Designing a helical minibinder against a DUF2691 family protein

The site on this DUF2691 family protein from Bacillota posed an awkward chemical problem. It was built mostly of loops, with acidic side chains scattered among aromatic and aliphatic ones, so a binder had to accommodate charge and greasy surface side by side. All structures and outcomes here came from computer prediction, with nothing measured at the bench.

Target sequence: MKGCIIKNDEISIKDICNIIGDVDNYNWLITNIECYPSDEEIVKILDNEYCWIEGRSLLDLLAKEEFQWIWGVFSAFPKEIRLEEVLKYDYPYADGYKGFWENPIALQHPLAVSEIVVWDGSLILVISKKSEVVNALIENNTFAQDLEKYNME

Starting binder, 93 residues: MSEEELRARKKEARAMIFVVYNIAEAAQARGSVTDDELAEMKSRSAATLPFAEGIVGKEAVRDAREVFERVKNSRDANDWFELMNSMLAALRQ

A model of the two together, with the target as the first chain:
Amino acid sequence: MKGCIIKNDEISIKDICNIIGDVDNYNWLITNIECYPSDEEIVKILDNEYCWIEGRSLLDLLAKEEFQWIWGVFSAFPKEIRLEEVLKYDYPYADGYKGFWENPIALQHPLAVSEIVVWDGSLILVISKKSEVVNALIENNTFAQDLEKYNME
Amino acid sequence: MSEEELRARKKEARAMIFVVYNIAEAAQARGSVTDDELAEMKSRSAATLPFAEGIVGKEAVRDAREVFERVKNSRDANDWFELMNSMLAALRQ
């Protein structure tokens, strides 16, 4: 389990998806959503308690409009995992979740491989079972910090 | 105020902020701010500041109020983005 933290104004969700490079290999659950798109189709997709979306469709959505996120947890699942199994667990959330700041770090959803978190429109966290996901972000962004090291300071 | 009530009020304030943000984005894409857009952004911003102050206090919104007084008649969309971003920063306090 590895994680990193980046200031929201230094990177976008779209940039993160491009850097990690395998977004379209997963299905994504998006929860605890607060964002402000102008596009009405995007509003309909995201103005729900949760959004279950294929990685390709998520990439297309983020390419269509760049908009502000205040809260959100993007949880990645191998494509063989069905929505019915995902929904047996509590929705991951960012607003009020203290576990991000506690070591050892963990994913909130038991079946998730990775989580991308938008925290109060100010921070982005990436937590993954795949260390190469986090390492790619750290290697490509001088502003990215190891999350467990951040939590010790 | 409870943590839950505080979150709800901050979300309401952010929704008010992003109405103005979206007006400014449309104006920027068009390359001009119309008289109606300027009046709307000014009116909505003037209503949002006391609402935000009621959540986070006078000192927290002081910088945003100063930005508003400087930009309230501006036809530059970037000035309105600056104002909206200053209000968002105030709400994080």

Initially, the binder's helix 1 supplied most of the interface. R7 and R14 formed salt bridges with the target's D95 and E34, respectively, and K11 lay against E34. R14 also touched the target's Y36 and I70, while F18 rested among Y36, Q68 and I70. From helix 4, R92 reached the target's D120 and S122. Each design below was compared with its parent, the best design up to that point.

1. N22S with R65Y was predicted to improve binding. On helix 1, N22 had only grazed the target's Y36 and S38, and serine made no lasting contact. Position 65, on helix 3, had no steady hold on the target with either side chain. The contacts at these positions did not explain the gain, and neither substitution could be credited alone. This design became the parent.

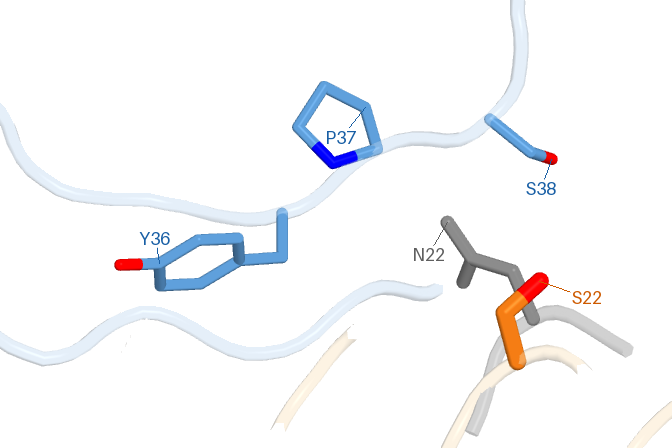
N22S beside target Y36, P37 and S38, with the old side chain gray, the new one orange and target residues blue. In every panel, a dashed line is a polar contact in that particular model; the discussion ignores those that don't recur across predictions.

2. K11R with F18L made the binder far less likely to bind, by the model. K11 had touched the target's E34 and F18 had covered Y36, Q68 and I70, but the variant could not be placed reliably. Arginine kept the charge, whereas leucine gave up a broad aromatic face, perhaps the greater loss. The parent was retained.

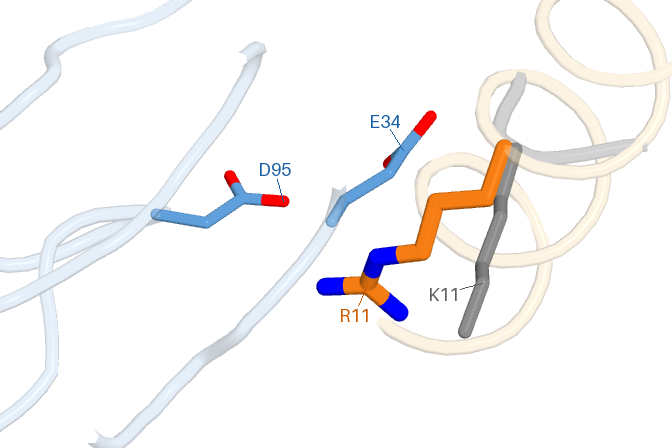
K11R near target E34 and D95, superimposed on the parent's pose.

3. K11E with R14F was expected to hurt badly and was dropped. Both original residues had met the target's E34, R14 through a salt bridge, and now no convincing complex emerged. Removing two positive charges and adding a negative one beside a carboxylate plausibly turned attraction into repulsion.

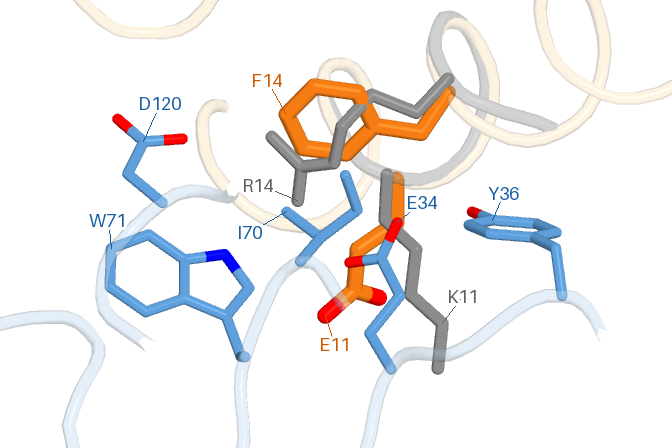
R14F and K11E on the parent's pose, with target E34, Y36, I70, W71 and D120.

4. A15E, on helix 1, was predicted to impair binding severely and was discarded. The alanine had just brushed the target's Y36, and with glutamate the binder's position became uncertain. A slight contact can mark a tight space: a longer, charged side chain may have crowded the ring or been unwelcome on this acidic surface.

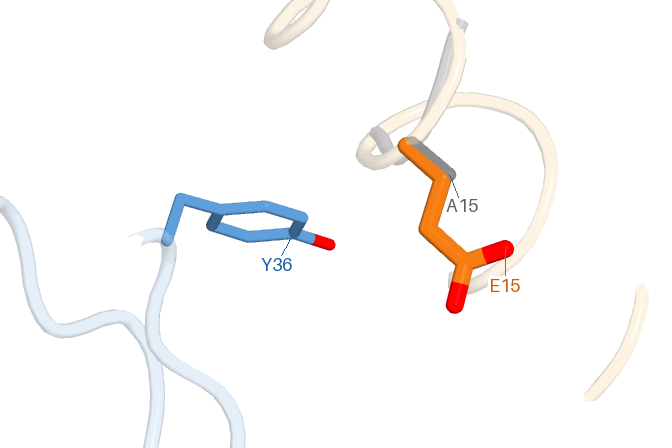
A15E beside target Y36, overlaid on the parent's pose.

5. With R7H and Y21G, the model judged binding much less likely, so the parent stood. R7 had paired with the target's D95, and in the parent Y21 of helix 1 leaned on and hydrogen-bonded to Q68. The variant had no dependable placement. Histidine is shorter and usually neutral, while glycine lacks a side chain and destabilizes helices, so either could have been responsible.

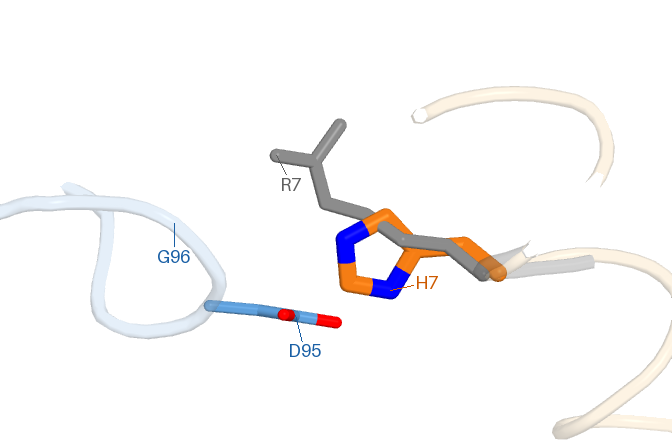
R7H near target D95 and G96, shown on the parent's pose.

6. K11N with Y21S brought a large predicted loss of binding and was set aside. The parent's contacts from these positions were with the target's E34 and Q68, and the model could not settle on an arrangement for the variant. Serine kept a hydroxyl, but probably too near the backbone to replace tyrosine's, and asparagine lacked lysine's length and charge.

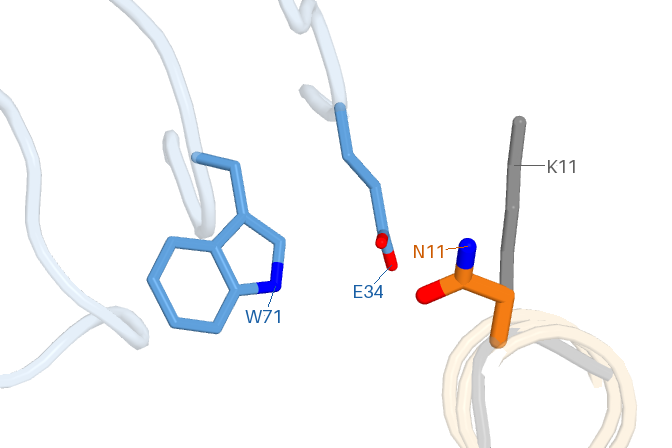
K11N with target E34 and W71, superimposed on the parent's pose.

7. R14N with F18L was expected to hurt binding greatly and went no further. R14 had bridged to the target's E34 and shared I70 with F18, which also touched Y36 and Q68. No trustworthy complex was found. Shortening both residues, a turn apart on the helix, may have hollowed out the middle of the interface.

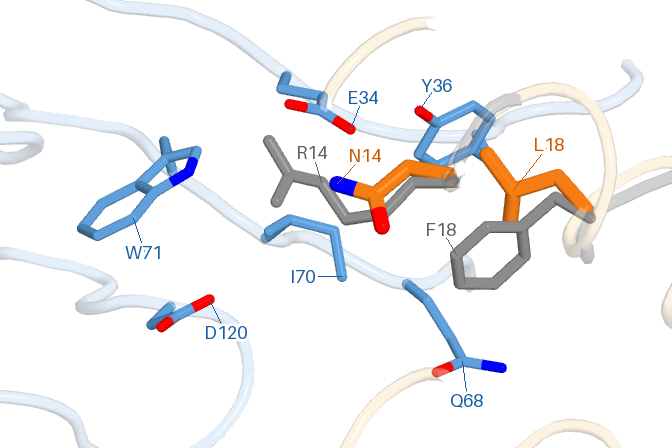
R14N and F18L on the parent's pose, among target E34, Y36, Q68, I70, W71 and D120.

8. R92A alone left the binder much less likely to bind, by the model, and was rejected. In the parent, this helix 4 arginine hydrogen-bonded to the backbone of the target's D120 and G121 and lay against D120 and S122. Alanine kept only a glancing contact with D120. Arginine's reach and hydrogen-bond donors apparently made it an anchor on this loop.

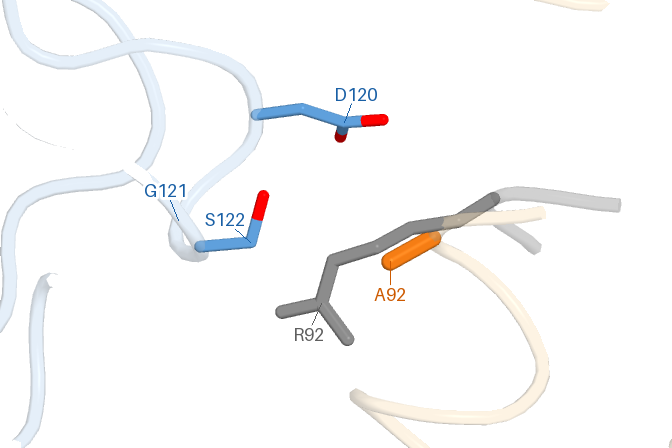
R92A beside target D120, G121 and S122.

9. R7K with R14M was predicted to impair binding sharply, leaving the parent in place. The arginines had formed salt bridges with the target's D95 and E34, and the variant's placement was doubtful. Lysine preserved one charge. Methionine might have suited the target's I70 but could not pair with E34, a plausible source of the loss.

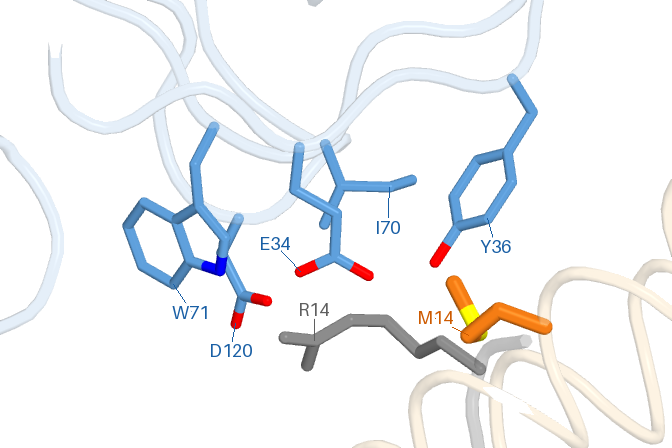
R14M with target E34, Y36, I70, W71 and D120.

10. R14F with A15M was expected to do substantial harm and was not kept. Phenylalanine removed the charge facing the target's E34, and methionine added bulk where alanine had skimmed Y36. No reliable pose resulted, suggesting that extra hydrophobic surface here was a poor exchange for the salt bridge.

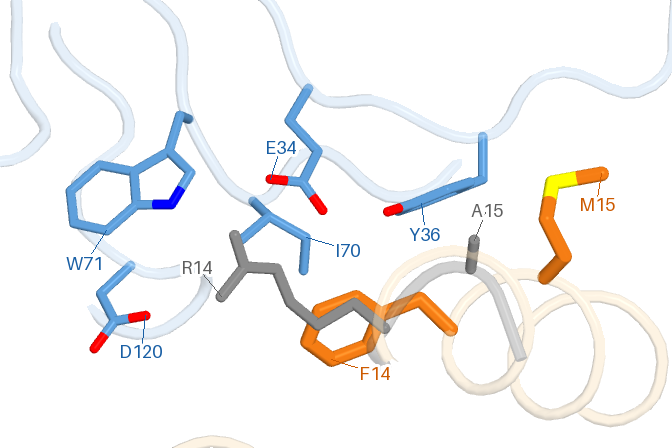
R14F and A15M near target E34, Y36, I70, W71 and D120.

11. R7K with K11Q made binding far less likely in the model's view and was abandoned. Yet K7 kept the salt bridge to the target's D95, and Q11 still lay against E34, so the contacts did not explain the drop. Losing a positive charge near E34, or arginine's hydrogen-bonding geometry at D95, may have mattered.

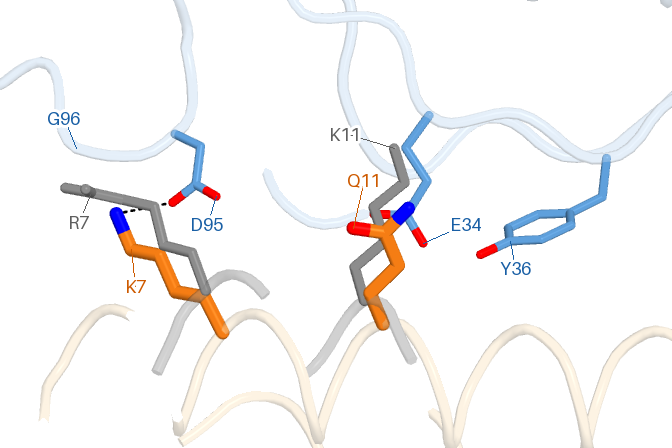
R7K and K11Q with target E34, Y36, D95 and G96.

12. R92P was predicted to impair binding heavily, and the parent stayed. Where arginine had gripped the target's D120–S122 loop, proline offered no hydrogen-bond donor, and the binder lost its well-defined position. Proline might also have distorted the helix end, though the alanine result suggested that losing arginine was enough.

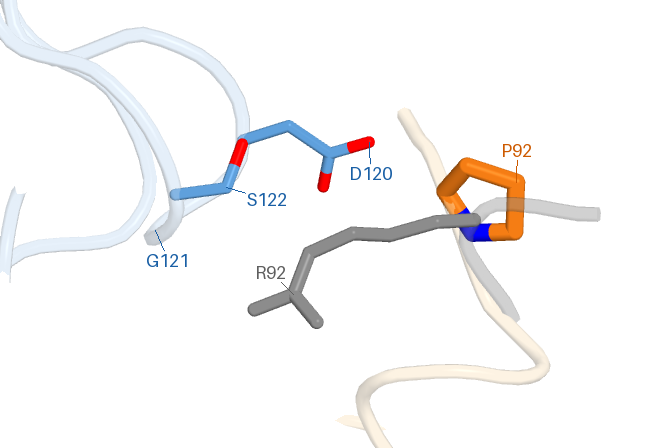
R92P beside target D120, G121 and S122, overlaid on the parent's pose.

13. R14N with A15S was expected to hurt considerably and was not carried forward. N14 hydrogen-bonded to the target's E34 and touched Y36, but the salt bridge and the I70 contact were gone. S15 grazed Y36 as alanine had, and the binder's K11 backbone gained a hydrogen bond to Y36. These neutral interactions seemingly could not replace what arginine supplied.

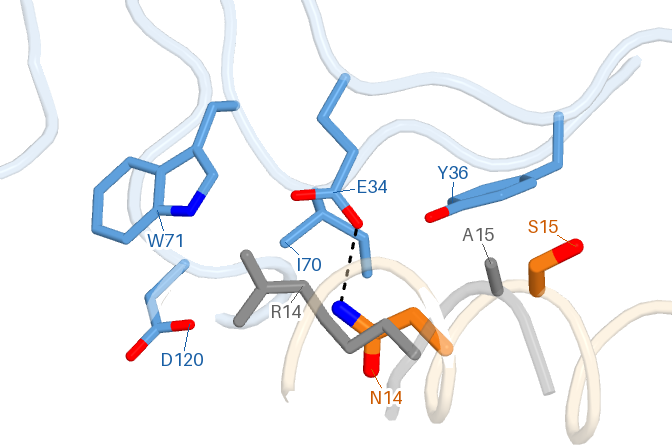
R14N and A15S among target E34, Y36, I70, W71 and D120.

14. R92N left binding much less likely, by the model, and was discarded. The variant could not be positioned with confidence. Asparagine can donate hydrogen bonds, but it is neutral and was probably too short to reach the target's D120 and G121 backbone as arginine had. Polarity alone appeared insufficient.

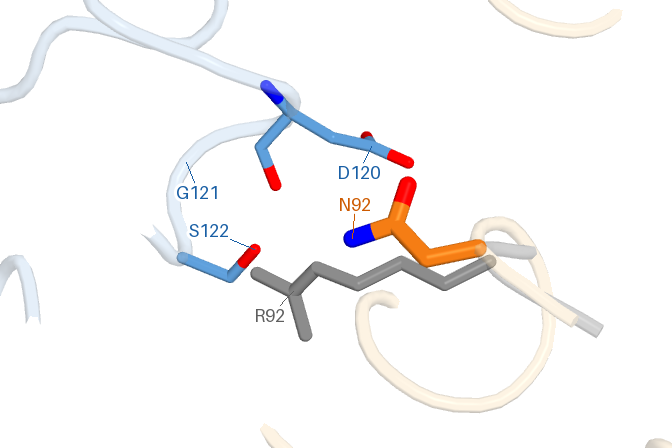
R92N near target D120, G121 and S122, superimposed on the parent's pose.

15. S22H was predicted to improve binding and was kept. Serine had made no consistent contact, whereas histidine lay against the target's Y36 and hydrogen-bonded to its backbone. The imidazole ring presumably helped by offering a flat surface and a hydrogen-bonding group together, with enough reach to use both.

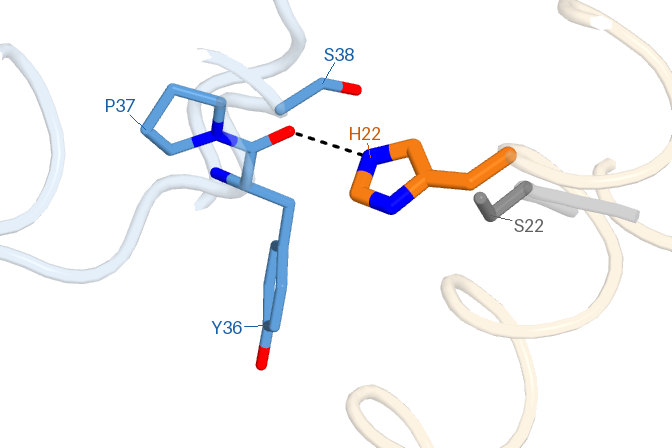
S22H beside target Y36, P37 and S38.

Design 15 was the best overall, differing from the start by N22H and R65Y. It had a confidently modelled interface and was predicted to be far more likely to bind than the starting design.

Final binder: MSEEELRARKKEARAMIFVVYHIAEAAQARGSVTDDELAEMKSRSAATLPFAEGIVGKEAVRDAYEVFERVKNSRDANDWFELMNSMLAALRQ

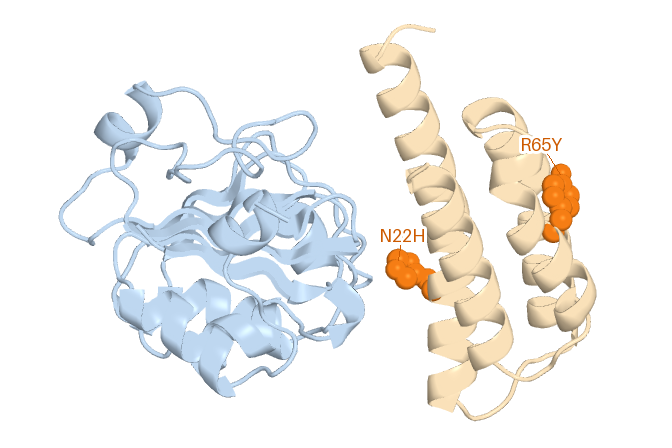
The whole final complex, with the target pale blue, the binder pale orange and side chains that differ from the start as orange spheres.

The predictions favored a binder with long, positive side chains facing the target's acidic residues: R7 at D95, K11 and R14 at E34, and R92 at the D120 loop, where it also bonded to backbone. Alongside them, they favored rings: F18 over the target's Y36, Q68 and I70, Y21 hydrogen-bonded to Q68, and H22 against Y36. Single substitutions supported R92, H22 and the small A15, while positions 7, 11, 14, 18 and 21 were changed only in pairs, and the role of Y65 remained unresolved. The changes to avoid, by the model, were shortening or neutralizing the basic residues, trimming the aromatic ones, and putting negative charge or bulk at position 15.